Q: What chemical problem does this site on the TfoX N-terminal domain-containing protein pose?

A: It mixes greasy methionines and aromatic rings with positively charged lysines and arginines, spread over strands and loops. A binder has to cover the oily parts while accommodating the charges beside them. All structures and outcomes here are a model's predictions, not measurements.

Q: The target's sequence is: MTPEQTSLVERVRSLIADEPLVREVSMFGGRSVMVNEKMIVSALKNGGLLVRVDAGRHDELLERPGAVQAEMGPGRDMGPGWIEVSAEAISDDERLSSWIGIAMDHNRTVTGGLAHTPGTGSARLRDKPGS

The starting design, a 68-residue minibinder, is: DFNIYIKILLRILISLFKRGWISYDTAKRYYKRIEDVQEAADDGDDDPVGLAIMALFDELDDLIEANQ

A model of the two together, with the target as the first chain:
Amino acid sequence: MTPEQTSLVERVRSLIADEPLVREVSMFGGRSVMVNEKMIVSALKNGGLLVRVDAGRHDELLERPGAVQAEMGPGRDMGPGWIEVSAEAISDDERLSSWIGIAMDHNRTVTGGLAHTPGTGSARLRDKPGS
Amino acid sequence: DFNIYIKILLRILISLFKRGWISYDTAKRYYKRIEDVQEAADDGDDDPVGLAIMALFDELDDLIEANQ
Repeated sequence: MTPEQTSLVERVRSLIADEPLVREVSMFGGRSVMVNEKMIVSALKNGGLLVRVDAGRHDELLERPGAVQAEMGPGRDMGPGWIEVSAEAISDDERLSSWIGIAMDHNRTVTGGLAHTPGTGSARLRDKPGS
Repeated sequence: DFNIYIKILLRILISLFKRGWISYDTAKRYYKRIEDVQEAADDGDDDPVGLAIMALFDELDDLIEANQ
């Protein structure tokens, strides 16, 4: 990992220390953080953060400073719900904490806040936003 | 080797569609994203390709959970 990634991972680790079933995976040049077996964020080589958010909030969250559509290269976006946040935008602990909270809100919605995978299909999934 | 993961993603996507768990339009959007992953992998962009594969597995798992 780059020094920027190492520092960012330590900051994230502190913010989620009380969450259940935290795992970290170093793959593909990033350090991904899992809570309840679902990815919440990844620390990128450039010092930025890949953030998993609710798809319904994607356009809203893109208006935040330093937030861009996550991409695999020009013209190849990763779809709604995946946002890259610049290292500058998260150099402030308050802003990093805000993004982690947003990622954790999504995580709790899809996992029910527990590590057990069966029965996480909650009533929220029945409030289908439309086809 | 990303080819194994790409093949698994396609098999899951086809299964979701054949079960009627996702619409044709949804299947089309995911197929396009998986094609983009394959093209990026062919271009040698390993880091973003791997993250995109993990993201797609995470999303397809959400779709499975929504239909149980």

With that design as the first reference, what does R33→T in helix 2 do?

A: It is predicted to diminish binding. The binder's R33 hydrogen-bonds to the backbone of the target's M78, whereas threonine only grazes the target's M72. The shorter side chain probably cannot reach that backbone. R33 stays.

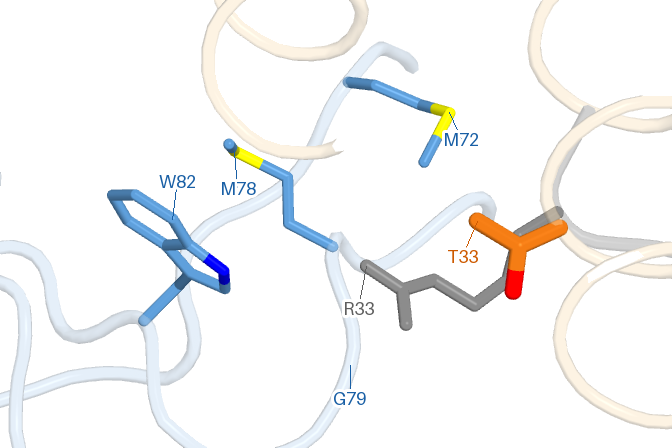
R33→T near the target's M72 and M78, with the old side chain gray, the new one orange and target residues blue, as in every close-up. Only one of the repeated predictions is pictured each time, with dashes for its possible hydrogen bonds; only those that persist from model to model count as bonds in the text.

Q: How about D58→R + D62→G in helix 3?

A: The pair underperforms badly in silico and is dropped. The original aspartates form salt bridges with the target's K38 and R52, but the variant has no reliable docked position. Putting arginine beside those positive groups could cause repulsion, and glycine could loosen the helix. This step cannot separate the two.

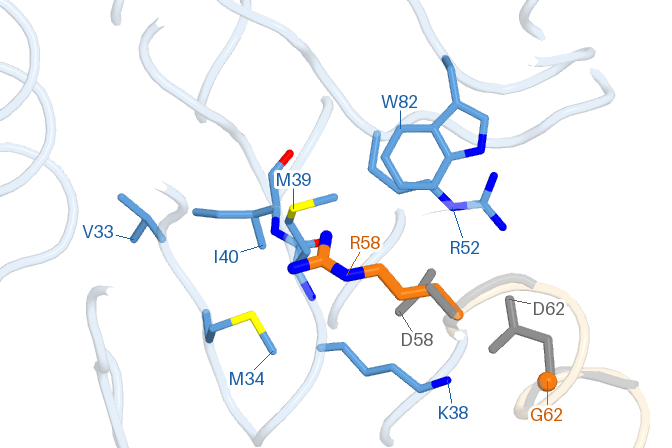
D58→R + D62→G laid onto the earlier design's pose, near the target's K38, R52 and W82.

Q: And G50→V, in the same helix?

A: It comes out behind in the prediction. Glycine scarcely meets the target's F28, while valine rests against both M27 and F28 of the target. Meanwhile the binder's D47 loses its packing with that ring, so the added bulk may displace an existing fit. Glycine remains.

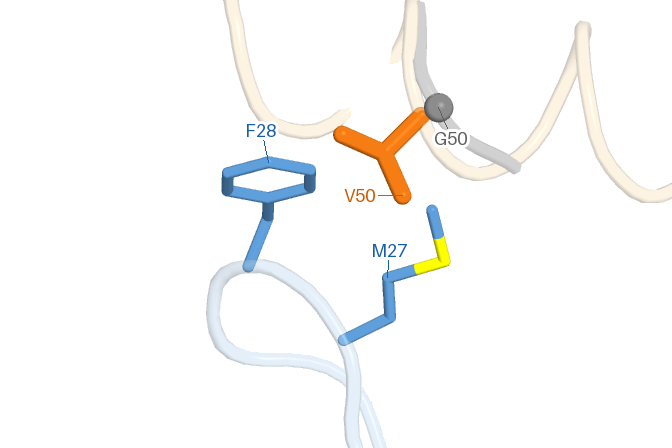
G50→V beside the target's M27 and F28.

Q: What follows from A52→Q, also in helix 3?

A: This substitution is predicted to be harmful. Alanine sits against the target's M72 and M78, and glutamine keeps only M72. The binder's R33 and D47 gain some packing, but its D43 loses a salt bridge with the target's R76. A longer, polar side chain seems a poor fit between the methionines, and it is not kept.

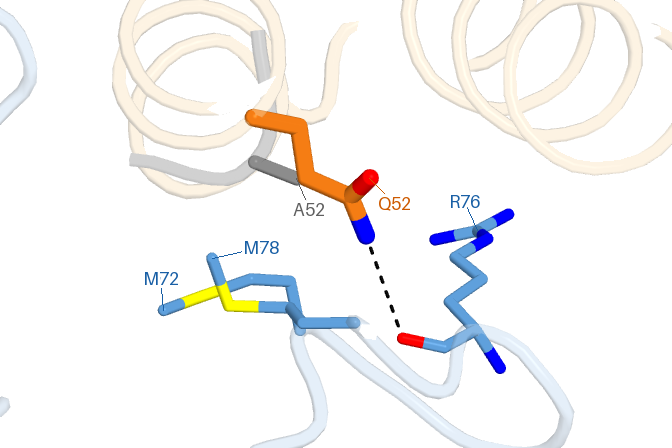
A52→Q with the target's M72, R76 and M78.

Q: What about F2→W + D36→K, in helices 1 and 2?

A: Together they underperform in silico, leaving the reference unchanged. Tryptophan lies against the target's F28 just as phenylalanine does. The binder's D36 packs with the target's R76, whereas lysine merely brushes that residue and nearby M72 and D77. Like charges may be unwelcome there, but the larger ring could also be responsible.

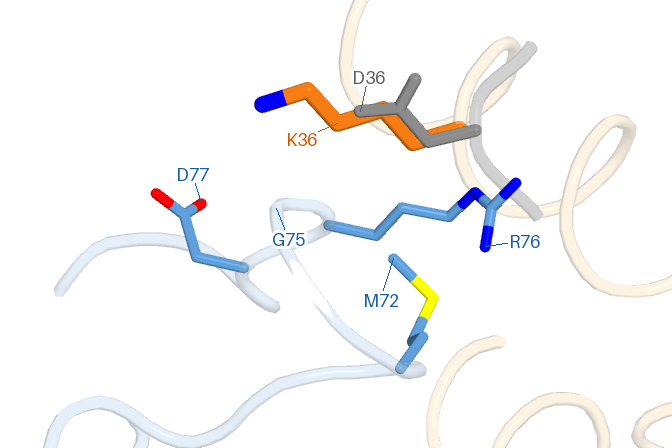
D36→K near the target's M72, R76 and D77.

Q: How does D62→F fare in helix 3?

A: It is predicted to be harmless, with no real gain, so aspartate stays. Phenylalanine trades the salt bridges to the target's K38 and R52 for contact with the target's V110, and the binder's D58 also loses its bridge to K38. Hydrophobic packing may roughly repay the lost charge pairing.

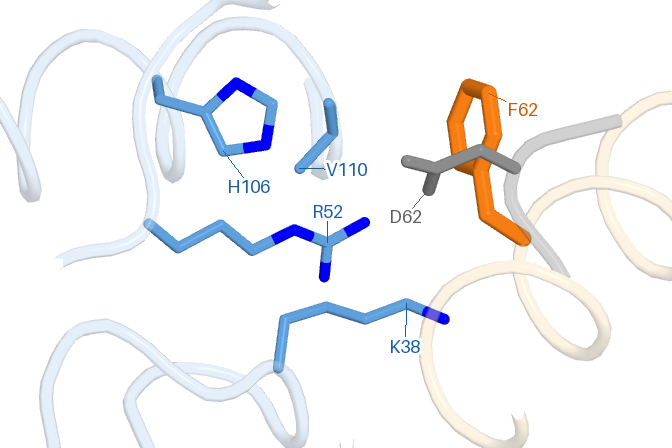
D62→F among the target's K38, R52 and V110.

Q: What does D45→Y do, in the loop between helices 2 and 3?

A: It is predicted to boost binding greatly. Aspartate has no lasting contact with the target, while tyrosine lies across the target's M72, G73 and P74. The binder's A40 also gains contact with M72. Glycine and proline offer a fairly flat surface, which plausibly suits an aromatic ring. This design becomes the reference.

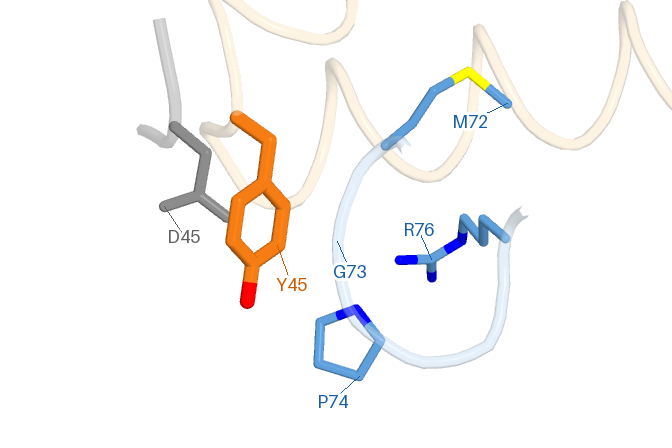
D45→Y at the target's M72, G73 and P74.

Q: On that background, what about A52→L?

A: It comes out far behind in the prediction and is discarded. Leucine touches the target's M72 and M78, as alanine does, but the binder's V37 loses contact with M72. With glutamine also disfavored, the likely trouble is size: even a greasy side chain may wedge the surfaces apart.

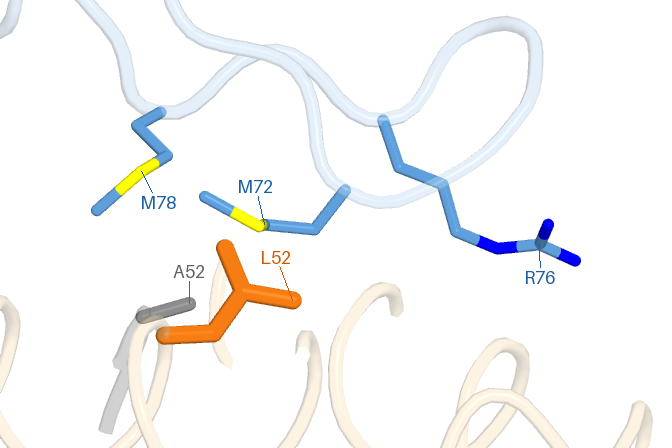
A52→L against the target's M72 and M78.

Q: And A40→S in helix 2?

A: Serine is predicted to be helpful and joins the reference. It keeps alanine's packing against the target's M72 and adds hydrogen bonds to that residue's backbone and to the target's R76. The binder's Y45 gives up contact with M72 as its D36 gains it, and its E65 meets the target's H116. A hydroxyl seems to satisfy nearby polar groups with little added bulk.

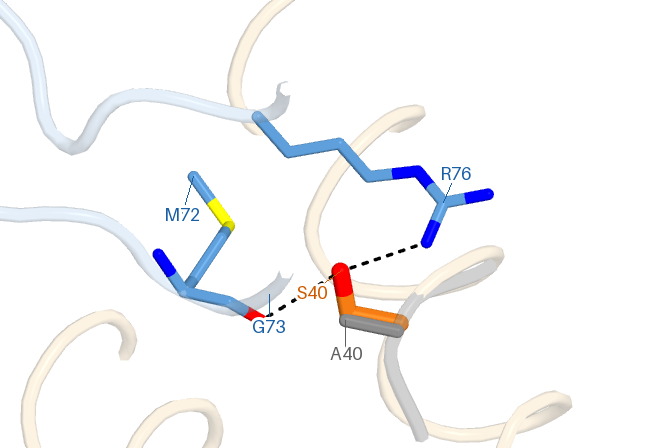
A40→S beside the target's M72, G73 and R76.

Q: What happens with A52→P?

A: It is predicted to diminish binding sharply, so alanine stays. Proline still touches the target's M72 and M78, and the binder's L51 gains the target's S42. However, the binder's S40, R33 and Y5 lose packing with the target's M72, G79 and K128, respectively. Proline lacks the backbone hydrogen needed within a helix, so it may distort helix 3.

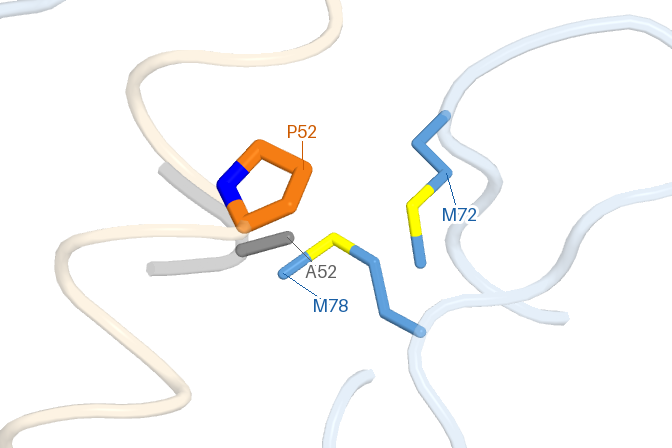
A52→P with the target's M72 and M78.

Q: How does E39→K + P48→N compare, in helices 2 and 3?

A: The pair outperforms the reference in silico and replaces it. Lysine gives up glutamate's salt bridge with the target's R76 but still packs against it. Asparagine keeps proline's contact with the target's M72 and adds a hydrogen bond to the backbone of the target's E71. Elsewhere, the binder's D58 gains a hydrogen bond to the target's M39 backbone, while its D61 loses one to the target's S122. Neither substitution can be credited alone.

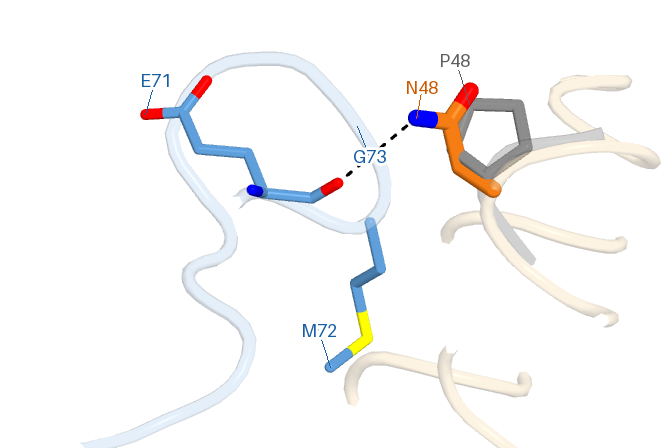
P48→N near the target's E71, M72 and G73.

Q: What about N48→A + A52→G in helix 3?

A: This combination is predicted to be harmful and is not adopted. Alanine at 48 still touches the target's M72 but loses the hydrogen bond to the target's E71. Glycine at 52 only skims the methionines, and the binder's D36 loses M72 too. The missing methyl might leave a gap or make the helix floppier, though this step alone cannot assign blame.

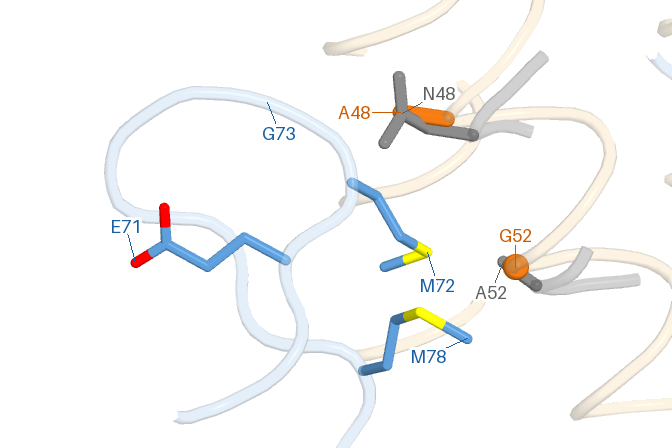
N48→A + A52→G with the target's E71, M72 and M78.

Q: And E59→D, further along that helix?

A: Aspartate underperforms in silico, so glutamate remains. The shorter acid keeps the hydrogen bond to the target's W82, packs against that ring and adds a salt bridge to the target's R52. Other contacts appear as well, though the binder's M54 loses the target's M27. That loss, or aspartate's weaker preference for helices, may matter, but the contacts give no clear explanation.

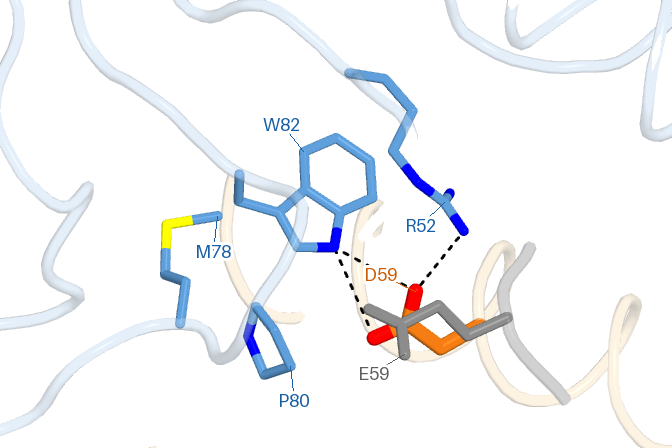
E59→D near the target's R52 and W82.

Q: What does D46→V do at the start of helix 3?

A: It comes out behind in the prediction and is set aside. Aspartate only grazes the target's F28, and valine makes no consistent contact, so the interface explains little. Aspartate often stabilizes the first turn of a helix, which may be its role here.

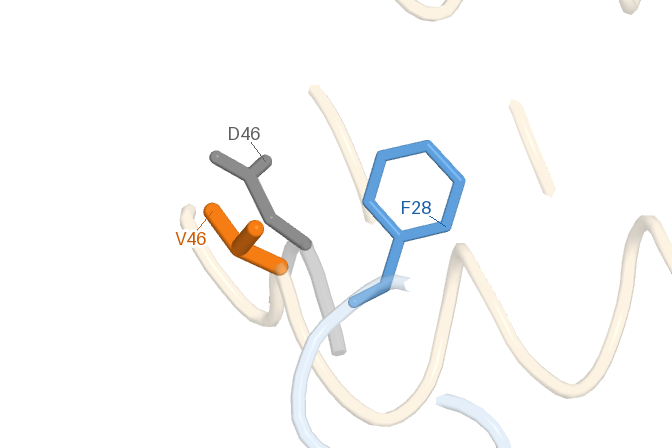
D46→V near the target's F28.

Q: How about D47→F + M54→L in helix 3?

A: The prediction has them diminishing binding, and the reference stands. Phenylalanine packs with the target's G29, G30, L44 and K45, but gives up aspartate's salt bridge to K45. Methionine spans the target's M27, M39, S122 and L125, while leucine reaches only the target's M27 and F28. The lost charge pair or the shorter reach could each account for it.

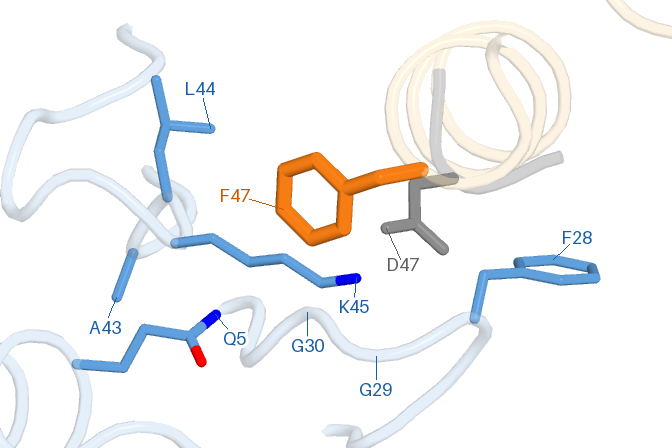
D47→F among the target's F28, G29, G30, L44 and K45.

Q: And A55→V + E65→R, on the same helix?

A: They are predicted to be harmful together and are not carried forward. Valine rests on the target's W82 as alanine does. Glutamate lies against the target's H116, whereas arginine brings its positive charge close to the target's K38. Repulsion is a plausible cause, as is crowding by the branched valine.

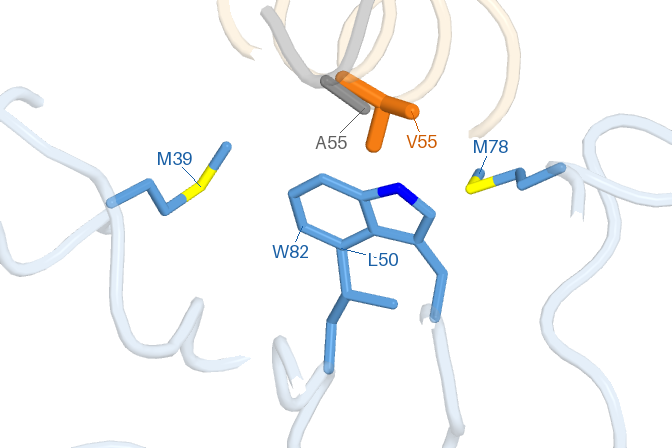
A55→V near the target's M39, L50, M78 and W82.

Q: What does N48→A do by itself?

A: It comes out level in the prediction, so asparagine stays. Alanine retains contact with the target's M72 and loses the hydrogen bond to the target's E71 backbone, which therefore looks dispensable. This points to A52→G as the likely problem when the two are combined.

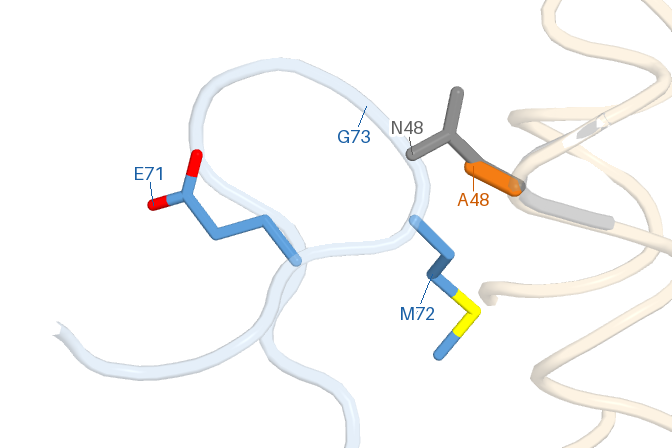
N48→A beside the target's E71, M72 and G73.

Q: What about D58→Q?

A: It is predicted to be harmless, without displacing the reference. Aspartate packs with the target's K38 and hydrogen-bonds to the target's S122 and M39 backbone. Glutamine keeps the bond to M39 and packs against it, while the binder's E65 picks up a salt bridge with K38. A neutral polar group apparently serves about as well as an acid here.

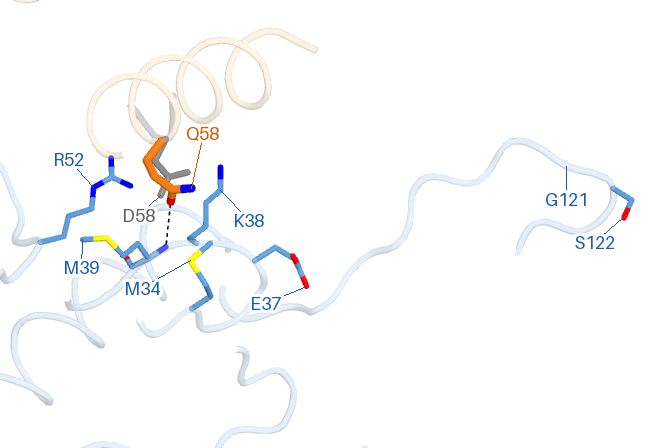
D58→Q among the target's K38, M39 and S122.

Q: And N48→L?

A: Predicted binding is essentially unchanged, and asparagine is retained. Leucine, like alanine, touches the target's M72 without bonding to the target's E71. The earlier gain from E39→K + P48→N may thus owe more to the lysine, or to removing proline, than to that hydrogen bond.

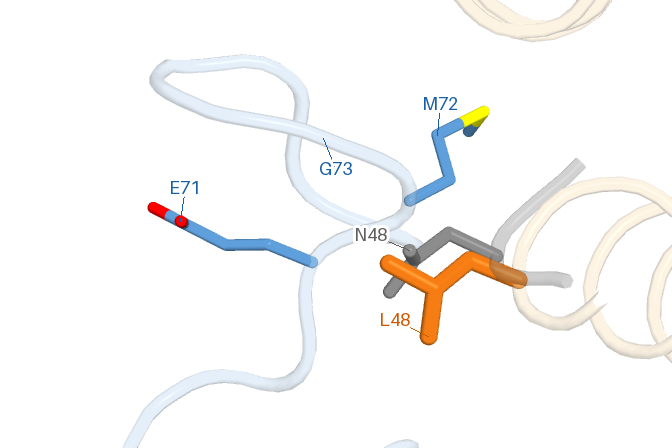
N48→L beside the target's E71, M72 and G73.

Q: Which design is best overall?

A: The one carrying E39→K + A40→S + D45→Y + P48→N. It comes out far ahead of the start in the prediction, with a confidently modelled interface.

Its sequence is: DFNIYIKILLRILISLFKRGWISYDTAKRYYKRIEDVQKSADDGYDDNVGLAIMALFDELDDLIEANQ

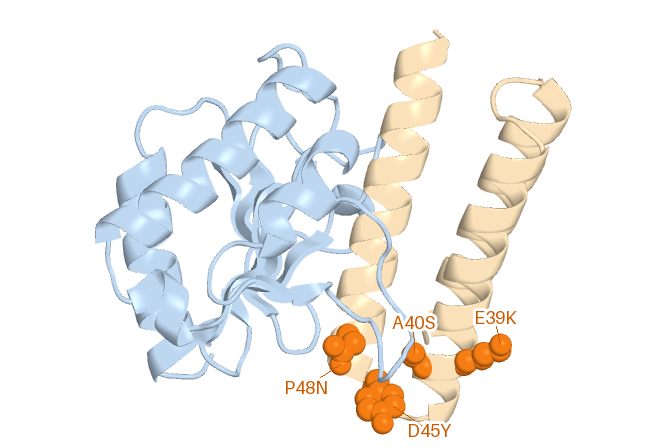
The whole final complex, with the target pale blue, the binder pale orange and side chains that differ from the start as orange spheres.

Q: What does this target want from a binder?

A: The predictions favor a close fit around the target's loop from M72 to M78. That means an aromatic side chain at binder position 45 to cover the target's G73 and P74, a small hydroxyl at 40 to bond with the loop, and a long hydrogen-bond donor at 33. Position 52 does best as alanine, while 48 accepts asparagine, alanine or leucine.

Along helix 3, the favored design keeps glycine at 50, methionine at 54 across the target's M27, M39 and L125, and alanine at 55 and glutamate at 59 against the target's W82. Binder acids at 43, 47, 61 and 62 pair with the target's R76, K45, K38 and R52, though 62 tolerates phenylalanine and nearby 58 tolerates glutamine.

The predictions argue against bulk or proline at binder position 52, valine at 46 or 50, and shortening 33 or 59. Arginine near the target's K38 also looks unfavorable, although it appears only in paired substitutions. Extra contacts alone are no guarantee of better predicted binding, especially when they disturb the packing around them.